How does a small helical binder hold a surface where hydrophobic side chains lie among charges and exposed backbone? This site, built from helices and the loops beside them, presents all three, and any polar group covered there needs compensation for the water it loses. The target was a phage tail assembly chaperone from Burkholderiaceae, possibly one domain of it, and the binder was a 64-residue minibinder. All structures and binding outcomes here were predicted, not measured.

Target sequence: MLNRSQIFATNDLKSEVVEVPEWGGQVKVTVMTGLARDAFQKTNSDAPRAVSFFEGTLIVATVVGDDDQPLFTEDDIPLLQQRSADVVSRLARVAMRLNGLGVKATEDAEKNSEAAPSGSSGSDSPAS

Starting binder: SRNLTPEQREAFLLFFADILMRAYAEDNGIDLGDGEEVDVSKFTPEELAKIARAAERMHEFFFN

Backbone model:
């Protein structure tokens, strides 16, 4: 059985270094921590349904520096919206993949849950 | 669960589906043309079903 010290000595956050030659270097994209996810959800609860804003919130929640600290804050989203759409979208797609979002990730999750059949329903809101 | 109305929920699902259709098309070499709206006839029923399930998962990730 694991204990508290053993658990908190681990690093369970997958990450990927992404080359961004348009910015002159590379950044690291991670899975979200619980706090990052909470902030991501809060930012999007009142948000416009705009692709550049959605992708900006993904970047804020997942892009970190060498110290594993976020590179951006919510206040940077308007600045990210002024950057190259192609570059920002590339990073957002990496963020989606690492965080289990997207068509391929959905297919992979469904294969792994074969023993627990689940009827998908567009009207089913399990957490309400 | 974040106080979304049924109309807001559907609007977010359609928004996520649009993002996912465009990403899927790029990954699979599907030419969407230059229209503002995604032409859903470019996808098979099986592809649309996968996209819809992914949109539900993305909605759950955002709002749960």

In the first round, L20S+E26A left the design a far stronger predicted binder. Both edits lay in the binder's first helix. Leu20 had rested on target Gly102, whereas serine only grazed target Val103. Glu26 had formed a salt bridge with target Arg93, and alanine simply packed against that arginine. Binder Phe12 and Phe15 also gained contacts with the target loop around Pro48. Smaller side chains may have let the helix settle better, though neither edit could be credited alone. Both were carried forward.

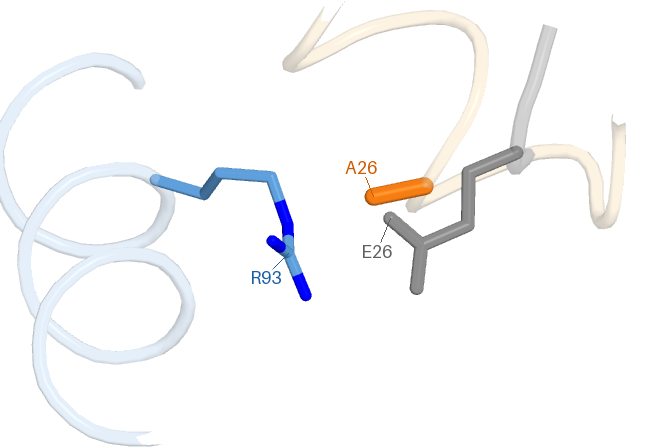
E26A is shown beside target Arg93, with the old side chain gray, the new one orange and the target blue. Throughout, dashed lines are the polar contacts of just the one model drawn; only those that persist from model to model count as bonds in the text.

Following F12L+F61Y, the target was predicted to be bound far worse than by the best design so far. Leu12 kept target Ala47 and Pro48 but lost Ser45. In the binder's second helix, Phe61 had packed against target Arg37, Phe40, Gln41 and Leu101. Tyrosine retained only Arg37 and Leu101 and lost a backbone hydrogen bond to Gln41, suggesting that its hydroxyl was poorly accommodated.

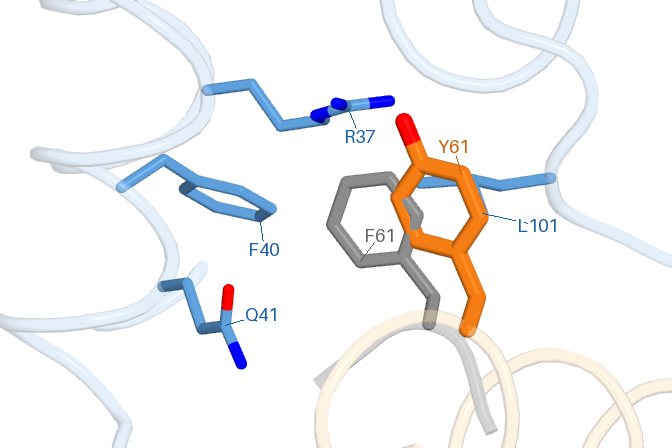
F61Y is shown with target Arg37, Phe40, Gln41 and Leu101.

Relative to the best design so far, R53E+F62H weakened the modelled association. Reversing the charge of binder Arg53, in the second helix, removed its salt bridge to target Glu110. Near the binder's C-terminus, His62 hydrogen-bonded to the backbone of target Asn44 but gave up the phenylalanine's packing against Phe40, Gln41 and Phe54. The binder also shifted on the target, so the cost could not be assigned to either loss.

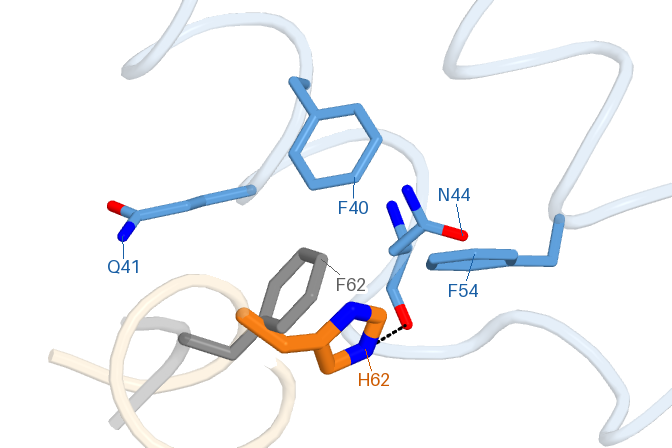
F62H is shown with target Phe40, Gln41, Asn44 and Phe54.

Against the target, the I51N+R53N variant performed far worse in prediction than the best design so far. Binder Asn51 made fuller contact with target Val103 than isoleucine had, but Asn53 lost the bridge to Glu110, and the first helix lost contacts with target Ala47 and Pro48. Asparagine is a poor helix former, so two close together may also have unsettled the second helix.

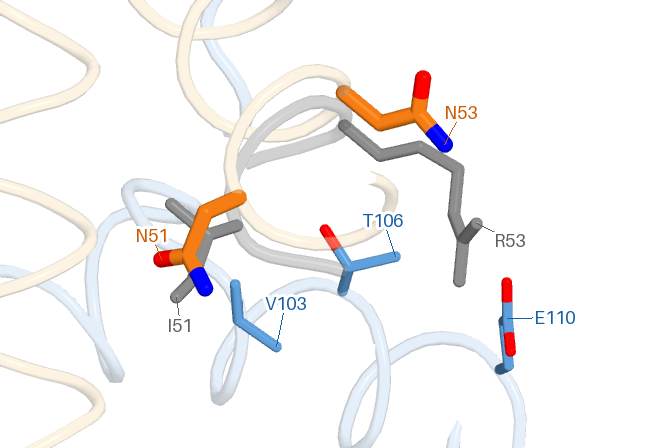
I51N+R53N is shown with target Val103, Thr106 and Glu110.

For the F12M+R53N variant, the predicted affinity declined. Binder Met12, like leucine before it, reached target Ala47 and Pro48 but missed Ser45, while Asn53 only brushed target Thr106 and Glu110. A flexible chain probably covered the loop less well than a flat ring, and a neutral amide could not replace the charge pair.

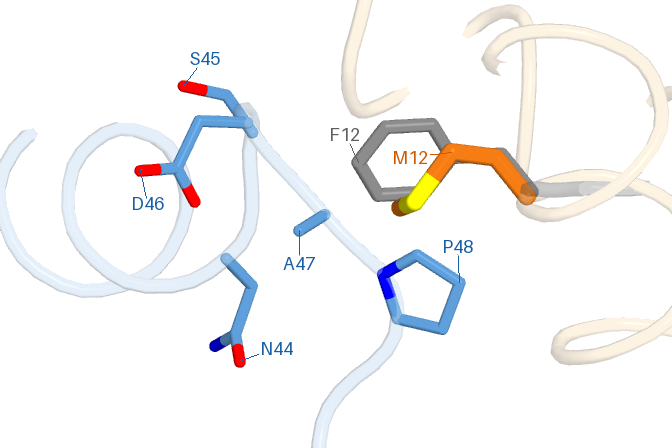
F12M is shown along target residues Asn44 to Pro48.

The prediction for F15R+F61K was a large setback. Binder Phe15 had lain across the target from Pro48 to Val51 and against Phe54; arginine exchanged much of that for hydrogen bonds to the backbone of Asn44 and Ala47. Binder Lys61 likewise traded packing for hydrogen bonds, to target Arg37 and Asn99. The binder moved, and its Asp27 lost a salt bridge to target Arg93. The new polar contacts apparently did not repay these losses.

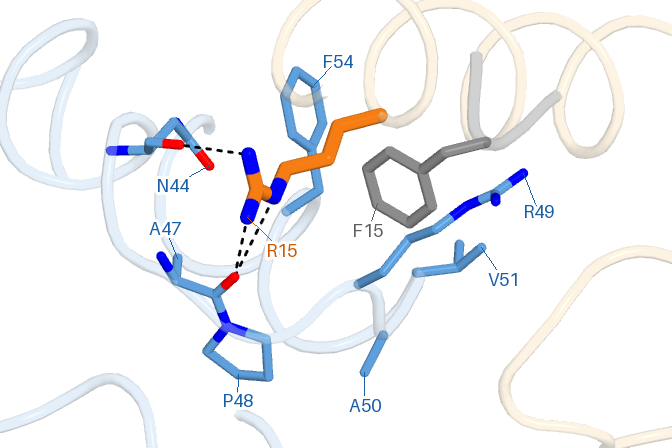
F15R is shown with target Asn44, Ala47 to Val51, and Phe54.

R57N+E60A made the design a stronger predicted binder. In the second helix, Asn57 kept the arginine's hydrogen bond to the backbone of target Gly100 while losing its packing against Thr106. Binder position 60 had no lasting target contact before or after. The contacts did not explain the gain, although alanine generally favors a helix. Both edits joined the best design so far.

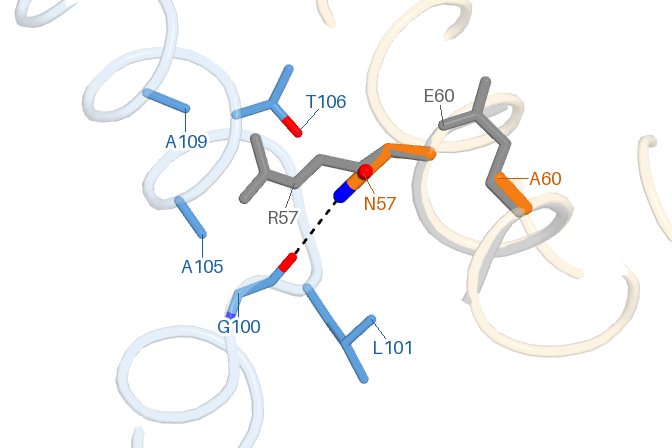
R57N+E60A is shown with target Gly100, Leu101 and Thr106.

After F12L+F61Q, the target was expected to be held much less well than by the best design so far. Binder Leu12 again missed target Ser45. Gln61 preserved its backbone bond to target Gln41 and added a hydrogen bond to the Gly100 backbone, but the ring's packing was gone. An amide seemed a poor match for the nonpolar surface of target Phe40 and Leu101.

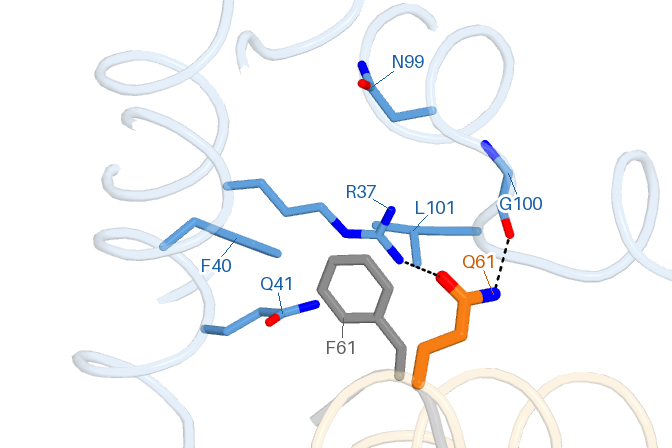
F61Q is shown with target Arg37, Phe40, Gln41 and Asn99 to Leu101.

Compared with the best design so far, M58E+F61R greatly weakened the computed association. In the second helix, Met58 had touched target Phe54 and Leu101; glutamate lost Phe54 and bonded to the Gly102 backbone. Binder Arg61 also found backbone partners, but brought its positive charge close to target Arg37. Repulsion and the cost of stripping water from two charges were plausible causes.

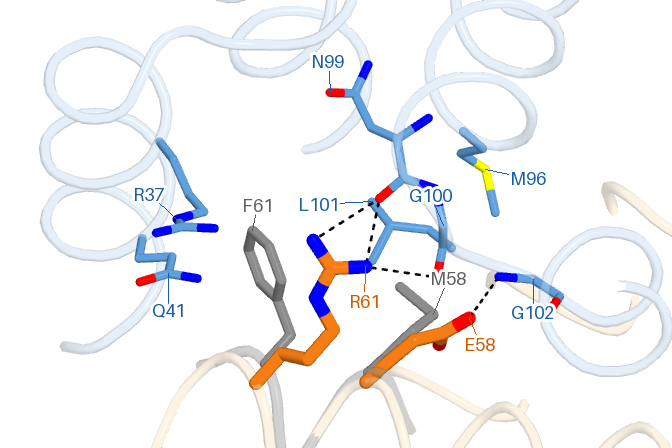
M58E+F61R is shown with target Arg37, Gln41, Met96 and Asn99 to Gly102.

The A26K+E36G variant was predicted to perform on par with the best design so far. Binder Lys26 still packed against target Arg93 and added a salt bridge to Asp86, while position 36, in a binder loop, had no steady target contact either way. The nearby arginine's like charge may have offset the new bridge. Neither edit was kept.

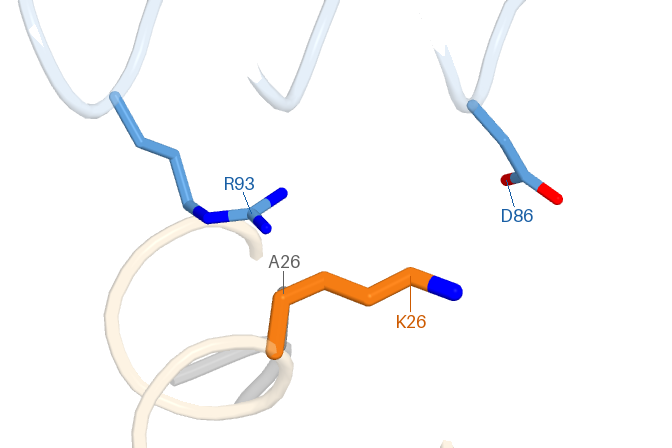
A26K is shown with target Asp86 and Arg93.

With F15W+F62T, the modelled affinity fell. Binder Trp15 retained most of the phenylalanine's partners but lost target Pro48, and binder Phe12 moved from target Ala47 and Pro48 to Arg49. Thr62 still touched target Phe40 and Asn44 but no longer Gln41 or Phe54, presumably because it was too short.

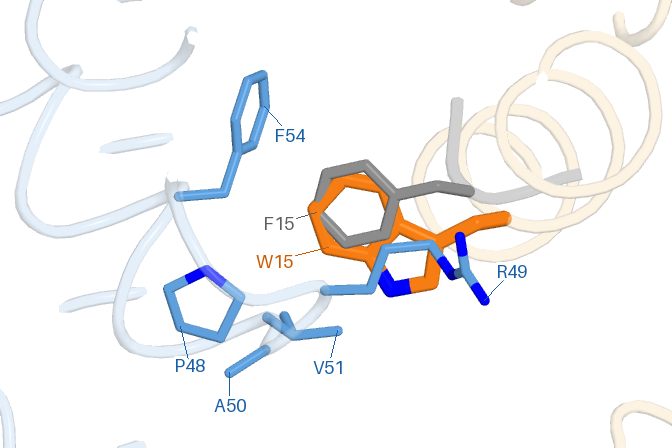
F15W is shown with target Pro48 to Val51 and Phe54.

A26W+F62W amounted to a predicted setback. Binder Trp26 packed against target Arg93, as alanine had. Trp62 kept target Phe40 and Phe54 and added hydrogen bonds to Phe40, Thr43 and Asn44. However, binder Asp27 lost its bridge to Arg93, and Phe61 and Phe63 lost packing against target Gln41 and Ser45, respectively. The larger rings may have found room at their neighbors' expense.

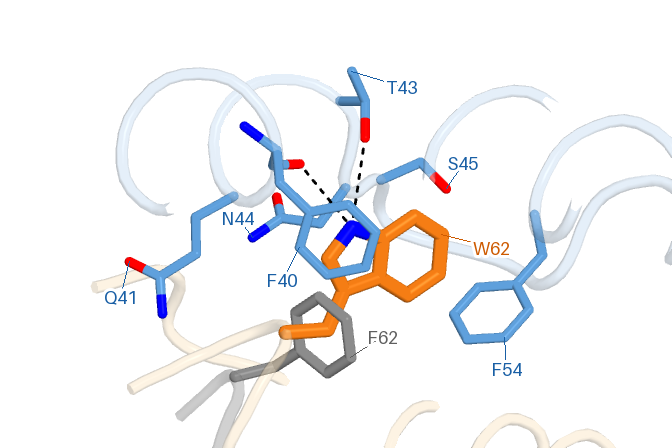
F62W is shown with target Phe40, Gln41, Thr43, Asn44, Ser45 and Phe54.

F12R+F15H left the design a weaker binder in the prediction. The two first-helix phenylalanines had together covered much of the target from Ser45 to Phe54, whereas their replacements each packed against Pro48 alone. Binder Lys50 also lost packing against target Glu107. Thinner coverage of the loop was a possible cause, but this round could not separate the edits.

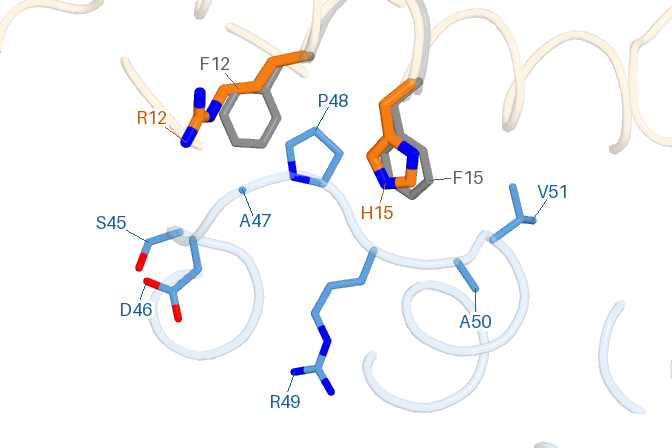
F12R+F15H is shown along target residues Ser45 to Val51.

Following A26L+F61V, predicted binding was far worse than for the best design so far. Binder Leu26 found no partner beyond target Arg93. Val61 kept the backbone bond to target Gln41 but packed only against Leu101, and the first helix lost contacts with target Ala47 and Pro48. Hydrophobicity without the reach of a ring appeared insufficient at position 61.

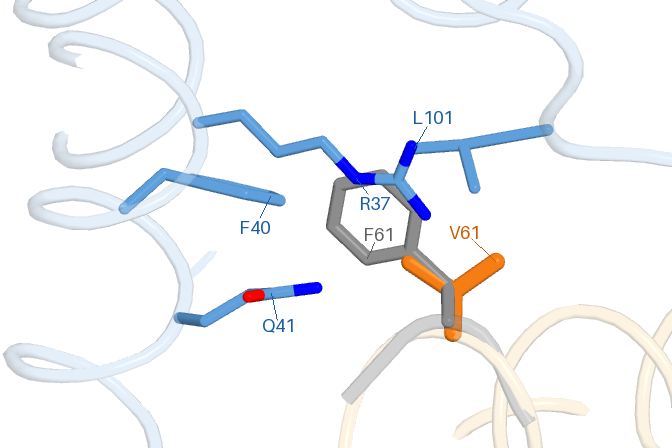
F61V is shown with target Arg37, Phe40, Gln41 and Leu101.

Relative to the best design so far, F15H alone strengthened the predicted association. Binder His15 gave up much of the phenylalanine's packing but stayed on target Pro48 and hydrogen-bonded to the backbone of Arg49. A compact polar ring probably suited a loop with available peptide groups. That bond had been absent in F12R+F15H, and the comparison pointed to F12R as the harmful edit there. F15H was carried forward.

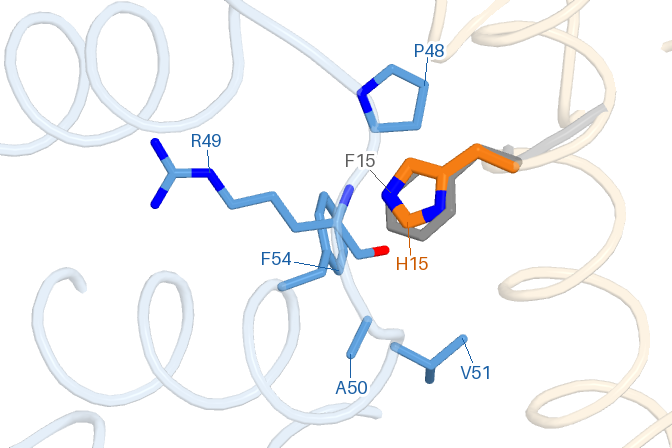
F15H is shown with target Pro48, Arg49, Ala50, Val51 and Phe54.

Against the target, Y24I+N57H was computed to perform far worse than the best design so far. In the first helix, Ile24 touched target Val103, as tyrosine had. Binder Asn57 had by now been hydrogen-bonding to target Thr106, and histidine replaced that bond with packing alone. The lost bond may have mattered, as may an effect of the tyrosine on the binder's own fold.

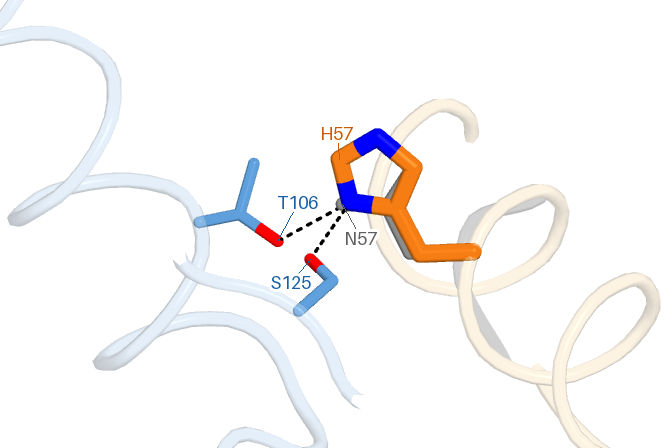
N57H is shown with target Thr106 and Ser125.

For F12L+I19L, the expected affinity dropped sharply. Binder Phe12 had covered target Ser45 through Pro48, and Ile19, two turns along, had sat against target Val51, Phe54 and Met96. The variant could not be placed reliably on the target, so there were no new contacts to interpret. Since both edits preserved hydrophobicity, shape was a possible explanation.

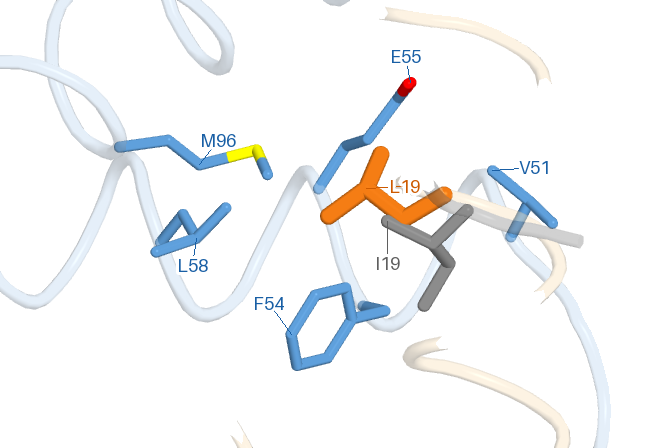
I19L is shown with target Val51, Phe54 and Met96.

D18V+D27E came out as a neutral change in predicted binding. In the first helix, position 18 only skimmed target Val51 with either side chain. Binder Glu27 packed against target Arg93 in place of the aspartate's salt bridge, suggesting that the bridge was dispensable or its loss compensated. The edits were not retained.

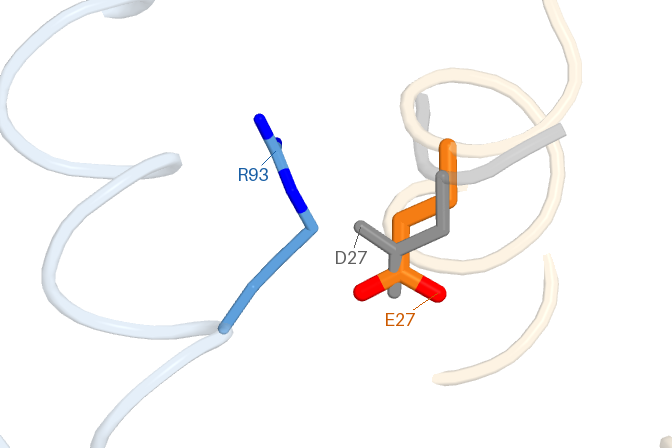
D27E is shown with target Arg93.

A26Y left the design a weaker predicted binder. Tyr26 packed against target Arg93 just as alanine had, so the contacts offered no clear reason. As with tryptophan earlier, a rigid ring may have been harder to accommodate than alanine or a flexible lysine. Alanine stayed.

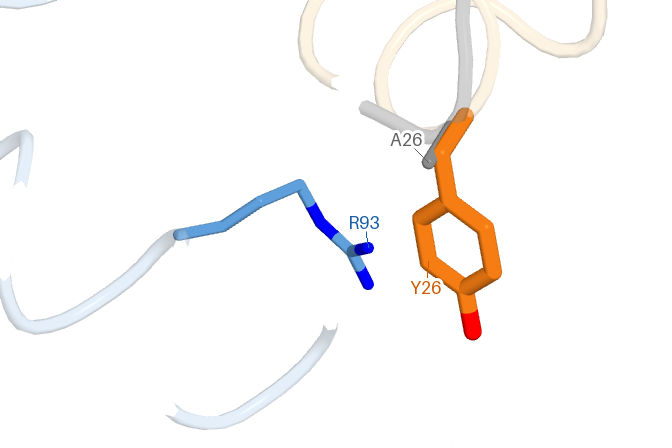
A26Y is shown with target Arg93.

The best design overall carried F15H+L20S+E26A+R57N+E60A and was predicted to bind far better than the start.

Final binder: SRNLTPEQREAFLLHFADISMRAYAADNGIDLGDGEEVDVSKFTPEELAKIARAAENMHAFFFN

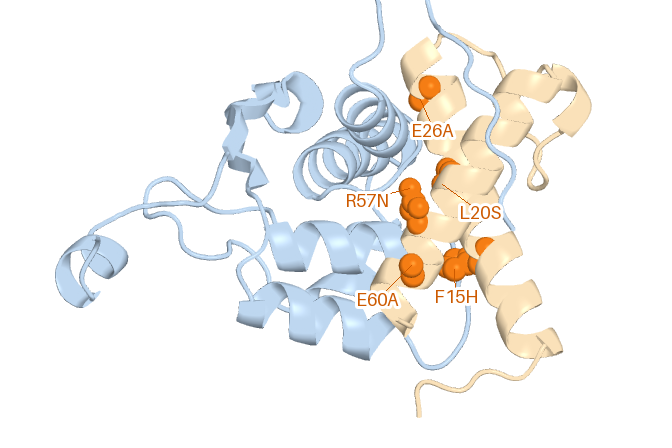
The final complex is shown with the target pale blue, the binder pale orange and the side chains that differ from the start as orange spheres.

The predictions favored a hydrophobic center, with binder Phe61 and Phe62 against target Phe40 and Gln41, and binder Ile19 and Met58 around target Phe54. Every variant that replaced Phe61 fared far worse, and every one that replaced Phe62 fared worse, although each carried a second edit. Along the target loop around Pro48, they favored phenylalanine at binder position 12 and histidine at 15, the latter supported by a single edit.

Around that center, the preferred binder had small residues at 20 and 26, Tyr24 against target Val103, Asn57 bonding to target Thr106, alanine at 60, and Lys50 and Arg53 facing target Glu107 and Glu110. The predictions argued against putting charges in the hydrophobic center, shrinking or enlarging its phenylalanines, removing the positive charge at 53 or placing an aromatic ring at 26. Extra hydrogen bonds did not rescue any variant that replaced Phe61 or Phe62.